# Fitting a helical minibinder to translation initiation factor IF-3

The surface covered by this minibinder lay across a helix and a neighbouring strand of translation initiation factor IF-3 from Mycoplasmoides. The helix offered acidic side chains among hydrophobic ones, while the strand and its adjoining loop offered exposed backbone, a proline and a leucine. The binder, 67 residues long, met this surface with two helices.

Target sequence: MIQLAQNAKHPSKKEQKPLVNEQIAFNQFTLIDENSTNLGIVKMENALKLAQEKQLDLVLIAPNPTKPIVKLLDFGRYTYDLKRKKRQAKKNQTIIQTKEVVVKPTIAKHDLEFRAKQSKNWIEKGHHVKFIVRAFGRVSTRIELIEKVFDDFYQLVKDVVEIQKPLTASSKTMYAALLVPLKR

Starting binder: NEYVERVKRWLRQYERDRAFLRRLLARYRREGDAERARDTEHQIRVVGAQIRIAQKYLPHAERLAAQ

Computed backbone of the complex, before any changes:
Amino acid sequence: MIQLAQNAKHPSKKEQKPLVNEQIAFNQFTLIDENSTNLGIVKMENALKLAQEKQLDLVLIAPNPTKPIVKLLDFGRYTYDLKRKKRQAKKNQTIIQTKEVVVKPTIAKHDLEFRAKQSKNWIEKGHHVKFIVRAFGRVSTRIELIEKVFDDFYQLVKDVVEIQKPLTASSKTMYAALLVPLKR
Amino acid sequence: NEYVERVKRWLRQYERDRAFLRRLLARYRREGDAERARDTEHQIRVVGAQIRIAQKYLPHAERLAAQ
Repeated sequence: MIQLAQNAKHPSKKEQKPLVNEQIAFNQFTLIDENSTNLGIVKMENALKLAQEKQLDLVLIAPNPTKPIVKLLDFGRYTYDLKRKKRQAKKNQTIIQTKEVVVKPTIAKHDLEFRAKQSKNWIEKGHHVKFIVRAFGRVSTRIELIEKVFDDFYQLVKDVVEIQKPLTASSKTMYAALLVPLKR
Repeated sequence: NEYVERVKRWLRQYERDRAFLRRLLARYRREGDAERARDTEHQIRVVGAQIRIAQKYLPHAERLAAQ
């Protein structure tokens, strides 16, 4: 039995590395020059000659089989700039967590205010807040109480959040909304 | 603005849902199905609250986008 564990990953998961020069599998394509001028459809032979004359590289930008696009650029500089941008993005990356805030519709005002302050701190750090209202017994049929506590909470945080998912029943006794940081 | 369009989409969907649920309620009442009628009445109240929420926050989202 030659059923080996497939450790090889799909090639599409490695499409971060652009194809350059003769690695490009198209014999003609739309060529964009170093000044971003569209030179139209150009044969690979002519594109390689032009790249050599300008001491630049051909880089496959759009691999669409019906409309491949290749750009004329300095690949060494492009790779350096791309690596620098990725390093900055990784350095600034925050692991986004979803923090849960669970309340009953009857929560006291000062307790709700504490939860809102806590939520604002999480939002400022880039985290998401799942606001959950648990309603038991006869309260579970009183949507107006659930609406009121959500409205009171939202008013306290509305200057820093967007509603990503609206207040929706997740079970007979639970309603939830997802709040995320405002985009600038 | 993506947030504004998101809230508008919710409002349009909720209004369609409420219209559908109202027709369904009328059917259950004609059929004498009290249990389903009661459940449908509750669903109409829930979607009504969702409409009020979307309507209340849409102007705020629009003001933020205009800044």

Every structure and outcome described here was computed, and none was measured. Each round made one swap in the template, meaning the best design up to that point.

## The target's helix and the proline beside its strand

Round 1 tested p.Ala49Met in the binder's second helix, where alanine had rested against target Glu147. With this swap, predicted binding got much better, and the variant became the template.

Met49 kept that contact and also reached target Ile143, Leu167 and Tyr175. Nearby, binder His42 met Ile143, while binder Ile53 left Glu147. In this setting, the long, flexible side chain probably helped by covering hydrophobic surface beyond alanine's reach.

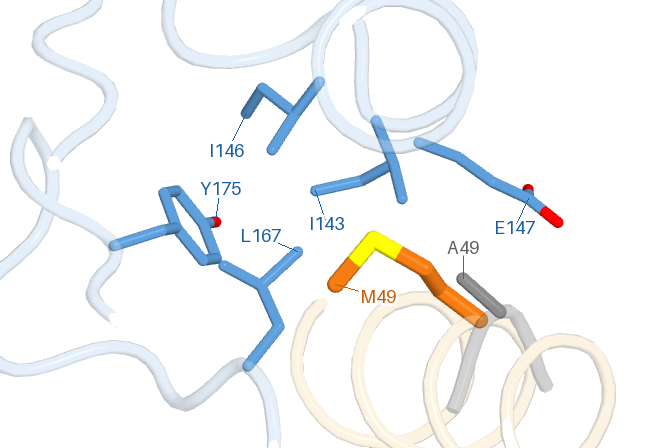
The p.Ala49Met swap, with the old side chain gray, the new one orange, and target Ile143, Glu147, Leu167 and Tyr175 blue. In every panel, a dashed line is a polar contact in that particular model; a bond that most other predictions lack is treated as absent in the text.

Round 2 made p.Tyr14Phe in the first helix, where the tyrosine ring had lain against target Pro166. Predicted affinity went up, and the swap was carried forward.

Phe14 stayed on the proline. Elsewhere, binder Asp39 gained a salt bridge to target Lys172, and binder Gln50 a hydrogen bond to target Thr168. Phenylalanine is tyrosine without the hydroxyl, so the site seemed to prefer a wholly nonpolar ring.

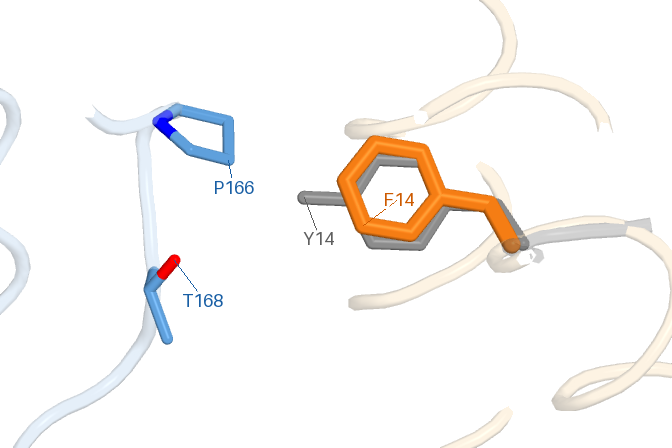
The p.Tyr14Phe swap beside target Pro166 and Thr168.

Round 3 tried p.Phe14His, exchanging the ring that sat on target Pro166. The modelled interface bound less well, so Phe14 stayed.

Histidine only grazed the proline. Binder Tyr57 gained contact with target Phe150 but lost a hydrogen bond to target Gln155, and binder Gln50 lost its bond to Thr168. A smaller, more polar ring probably made a poorer partner for proline's hydrocarbon face.

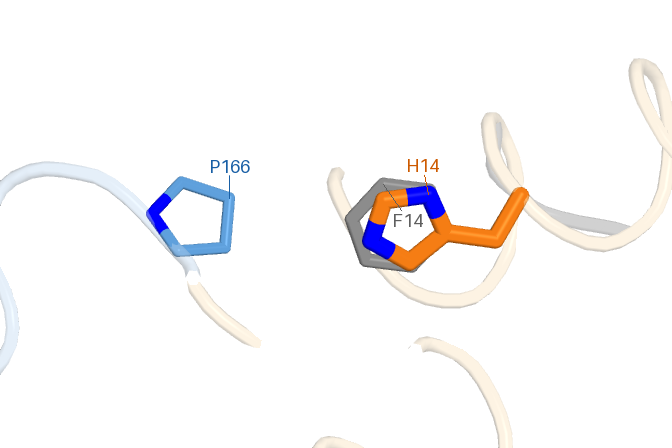
The p.Phe14His swap next to target Pro166.

## The acidic side of the target's helix

Round 4 introduced p.Arg52Glu, where arginine had leaned on target Glu147 and formed a salt bridge with it. The result was a large loss of predicted affinity, and the template kept Arg52.

The variant could not be placed reliably on the target, so its contacts were unknown. The likely cause was charge reversal, which would remove an attraction and set two negative groups close together.

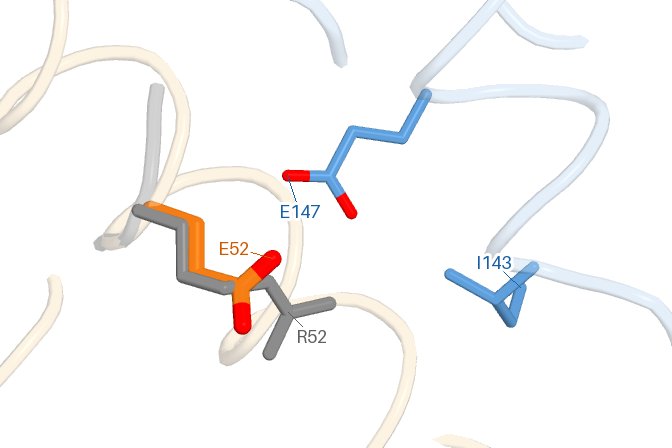
The p.Arg52Glu swap, drawn on the template's pose with target Ile143 and Glu147.

Round 5 tested p.Lys56Tyr one helical turn along, where lysine had formed a salt bridge with target Asp151. The swap appeared strongly detrimental to predicted binding and was dropped.

Tyr56 merely brushed target Asp151 and Gln155. Polar links from binder Tyr3, Asp39 and Tyr57 to target Tyr154, Lys172 and Gln155, respectively, also disappeared. The neutral ring presumably gave up the charge pair without supplying useful packing in return.

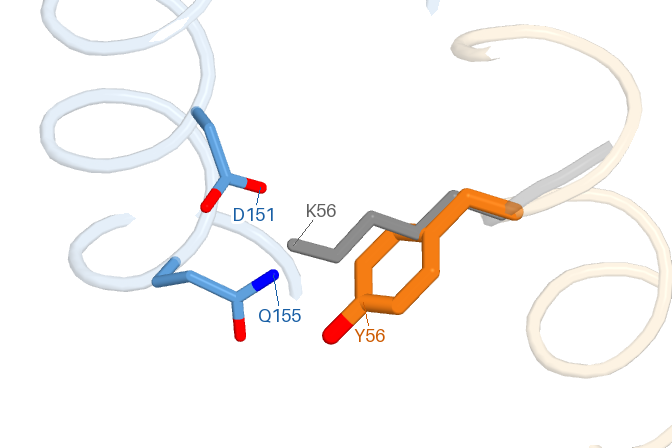
The p.Lys56Tyr swap with target Asp151 and Gln155.

## The hydrophobic surface between helix and strand

Round 6 made p.Ile53Leu, where isoleucine had touched target Phe150 and Leu167. This variant's affinity was expected to rise above the template's, and it took over that role.

Leu53 held both contacts and added target Glu147. Binder Tyr57 settled against target Phe150 and Ile163 while losing its hydrogen bond to Gln155. Leucine and isoleucine are the same size but branch at different carbons, so the gain probably came from shape.

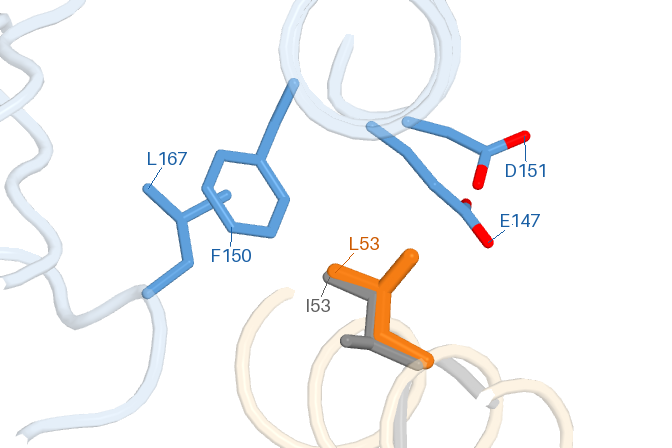
The p.Ile53Leu swap among target Glu147, Phe150, Asp151 and Leu167.

Round 7 tried p.Trp10Val, where tryptophan had spread across target Ile163, Gln164, Lys165 and Pro166. When it came to this swap, computed binding got worse, and Trp10 remained.

Valine reached only Pro166, and binder Tyr3, Arg6 and His42 lost hydrogen bonds to the target. A short, branched side chain probably could not replace the broad indole ring lying along the strand.

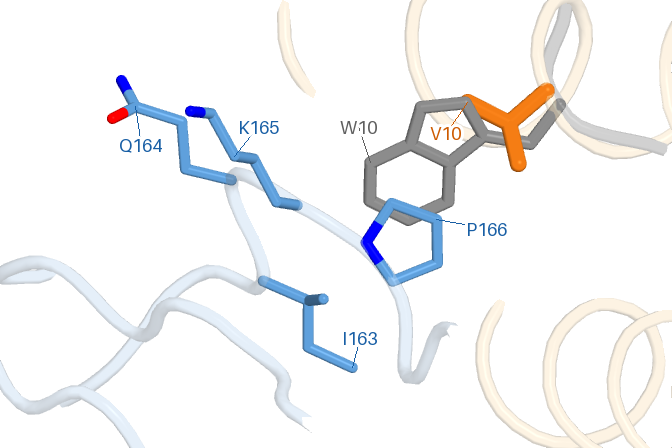
The p.Trp10Val swap alongside target Ile163 through Pro166.

Round 8 introduced p.Leu53Tyr, where leucine had nestled among target Glu147, Phe150 and Leu167. Predicted affinity went down sharply, so the template kept Leu53.

Tyr53 touched the same residues and even hydrogen-bonded to the Glu147 backbone. However, binder Tyr3 lost its bond to target Tyr154, and binder Lys56 its packing against target Asp151. The ring may have been too bulky for the site, a cost that an extra hydrogen bond need not repay.

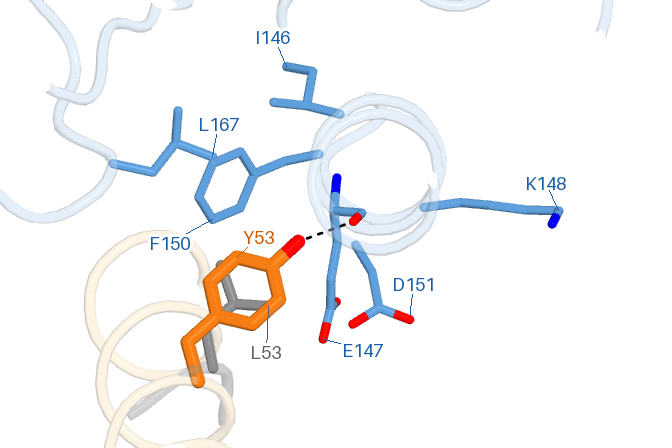
The p.Leu53Tyr swap amid target Glu147, Phe150, Asp151 and Leu167.

Round 9 tested p.Met49Ala, restoring the starting residue where methionine had contacted target Ile143, Glu147 and Leu167. The modelled interface bound about as well as before, and Met49 stayed in the template.

Ala49 touched only Glu147. Binder Val46 replaced His42 against target Ile143, and binder Gln50 lost its bond to Thr168. The contacts did not explain the contrast with round 1. The template had since acquired Phe14 and Leu53, which suggested that methionine's value depended on the rest of the sequence.

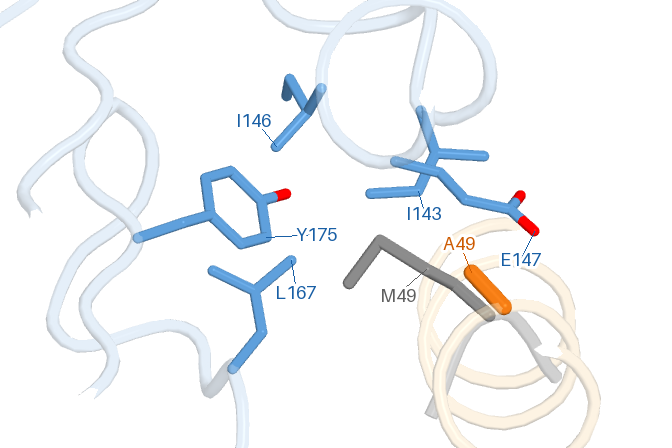
The p.Met49Ala swap with target Ile143, Glu147, Leu167 and Tyr175.

## The target's strand and its surroundings

Round 10 made p.Asp39Tyr at a position that had no lasting target contact in this template. The result was near parity in predicted affinity, and Asp39 was retained.

Tyrosine found no steady partner either. A larger side chain probably offered little this far out on the margin.

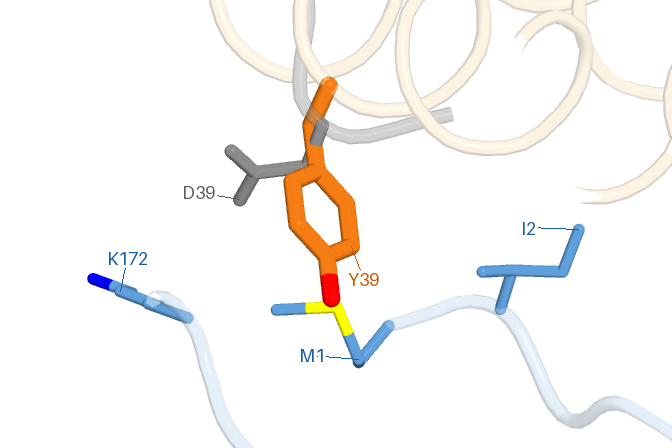
The p.Asp39Tyr swap with target Met1, Ile2 and Lys172.

Round 11 tried p.Arg6Asn. Arginine had formed a salt bridge with target Glu162 and a hydrogen bond to the Ile163 backbone, while lying near the target's positively charged Lys183. The swap appeared inconsequential for predicted binding and was not adopted.

Asn6 made no persistent contact, and binder Trp10 lost touch with target Lys165. Relief from the like-charge repulsion may have offset the lost attractions.

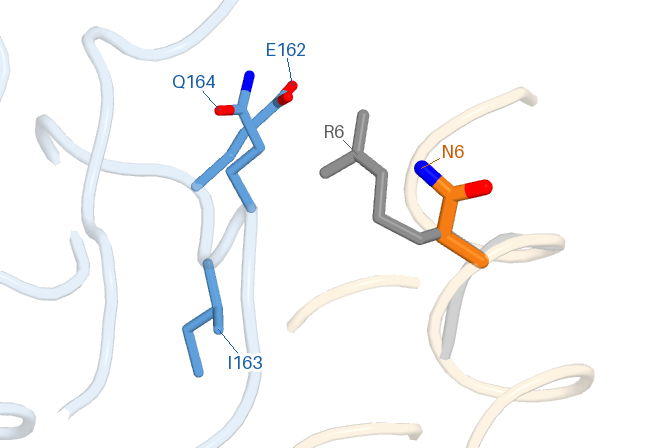
The p.Arg6Asn swap beside target Glu162, Ile163 and Gln164.

Round 12 introduced p.Trp10Leu, replacing the ring that had covered target Ile163 through Pro166. This variant's affinity was expected to sink below the template's, so tryptophan stayed.

Like valine, leucine touched only Pro166. Hydrogen bonds from binder Tyr3 to target Tyr154 and from binder Tyr57 to target Asp151 were lost. Because leucine is hydrophobic and suits helices well, the missing quality was probably tryptophan's wide, flat surface.

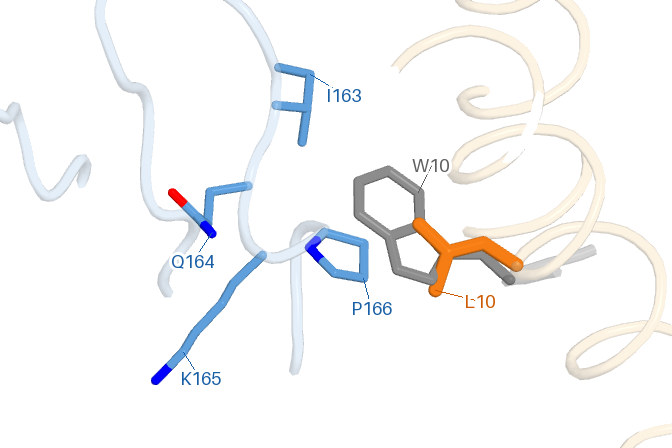
The p.Trp10Leu swap against target Ile163 through Pro166.

## Along the target's helix and the nearby rim

Round 13 tested p.Tyr57Trp. Tyrosine had pressed against target Phe150, Tyr154 and Ile163 and hydrogen-bonded to Asp151. With this swap, predicted binding stayed about where it was, and the template kept Tyr57.

Trp57 preserved the packing and reached target Pro166 but gave up the Asp151 bond. Binder Met49, Arg52 and His60 gained contacts, while Tyr3, His42 and Gln50 lost hydrogen bonds. These gains and losses plausibly cancelled.

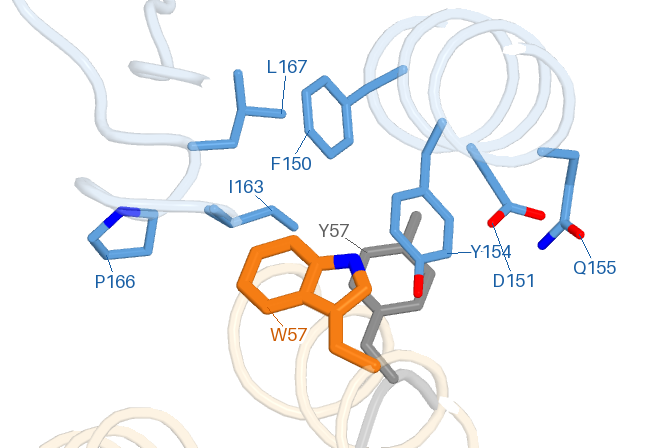
The p.Tyr57Trp swap among target Phe150, Asp151, Tyr154, Ile163 and Pro166.

Round 14 made p.His60Tyr, where histidine had touched target Tyr154 and Lys158 and hydrogen-bonded to the latter's backbone. Predicted affinity stayed much the same, leaving the template unchanged.

Tyr60 kept both interactions with Lys158 but no longer lay against Tyr154. One polar ring apparently stood in adequately for the other.

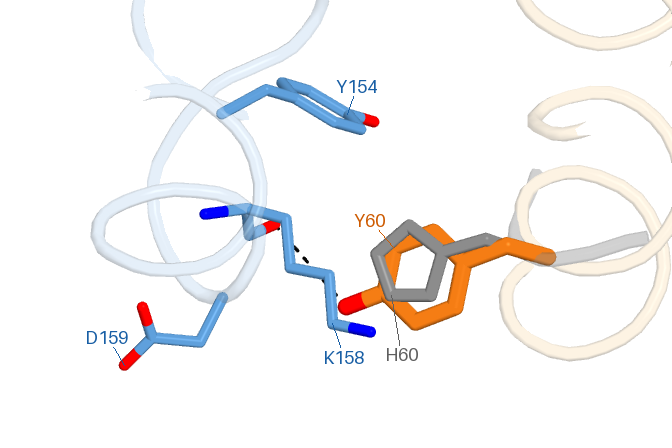
The p.His60Tyr swap near target Tyr154, Lys158 and Asp159.

Round 15 tried p.His60Met, replacing the same histidine beside target Tyr154 and Lys158. The computed interface bound with no clear difference, and His60 remained.

Methionine touched both residues without the backbone hydrogen bond. That bond was probably worth little, as is common at an edge where water competes for polar groups.

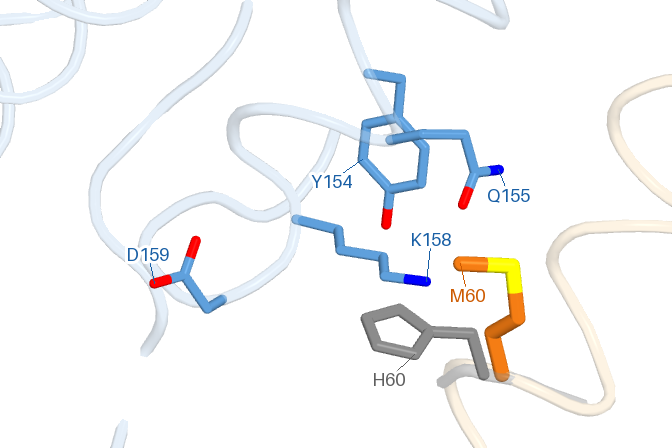
The p.His60Met swap with target Tyr154, Gln155, Lys158 and Asp159.

Round 16 introduced p.Gln67Glu at the binder's C terminus, where glutamine had no stable partner on the target. Predicted affinity came out roughly even, and the swap was set aside.

Glu67 was equally unengaged, so the added charge probably had little to act on.

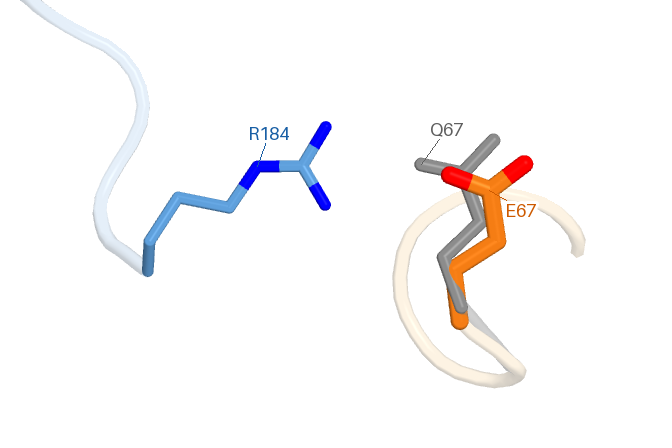
The p.Gln67Glu swap with target Arg184.

Round 17 tested p.Lys56Arg, where lysine had lain against target Asp151 in a salt bridge. The swap appeared to matter little for modelled binding, and Lys56 stayed.

Arg56 kept those interactions and also bridged to target Glu147. Set beside the tyrosine result, this suggested that positive charge was what counted. The extra bridge may have added little because binder Arg52 already paired with Glu147.

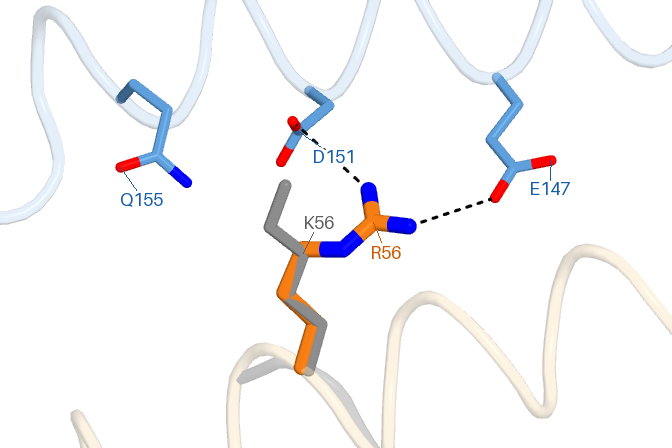
The p.Lys56Arg swap facing target Glu147, Asp151 and Gln155.

Round 18 made p.Leu53Val, where leucine had contacted target Glu147, Phe150 and Leu167. This variant's affinity was predicted to fall below the template's, and Leu53 was kept.

Valine reached only Phe150, and binder His42 lost its hydrogen bond to target Tyr175. The shorter side chain probably underfilled a site that tyrosine had seemed to crowd.

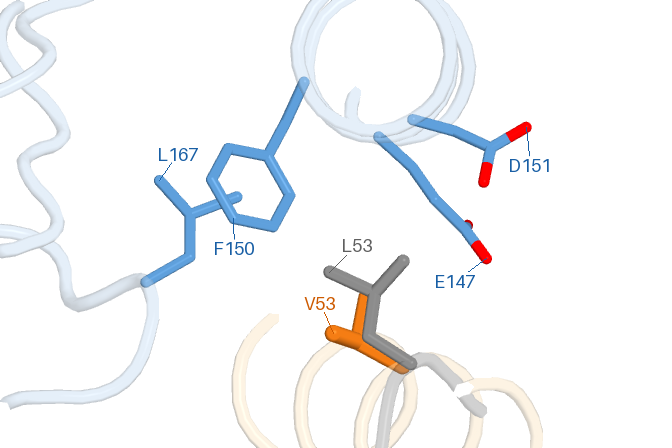
The p.Leu53Val swap among target Glu147, Phe150, Asp151 and Leu167.

## The whole interface

The best design overall was the template set in round 6, carrying p.Tyr14Phe, p.Ala49Met and p.Ile53Leu. It was predicted to bind far better than the start, and its interface was modelled with confidence.

Its sequence: NEYVERVKRWLRQFERDRAFLRRLLARYRREGDAERARDTEHQIRVVGMQIRLAQKYLPHAERLAAQ

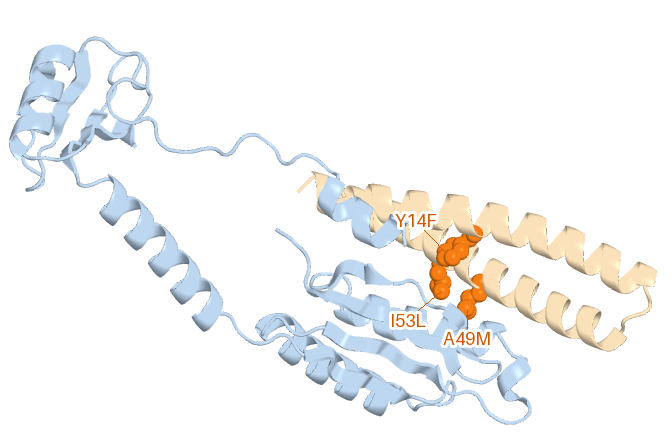
The whole complex, with the target pale blue, the binder pale orange, and side chains that differ from the start as orange spheres.

The predictions favored a binder with closely fitted hydrophobic side chains flanked by positive charges. Binder position 53 did best with leucine against target Phe150 and Leu167, position 10 with tryptophan along the strand, and position 14 with phenylalanine on target Pro166. Binder position 52 favored arginine opposite target Glu147, and position 56 lysine or arginine opposite target Asp151.

Methionine at binder position 49 helped greatly in the starting sequence but was dispensable later. Position 57 accepted tyrosine or tryptophan, and the swaps tried at 6, 39, 60 and 67 made little predicted difference. The changes to avoid, by these predictions, were a negative charge at 52, a neutral ring at 56, a bulky ring or a shorter side chain at 53, smaller aliphatic residues at 10, and a small polar ring at 14.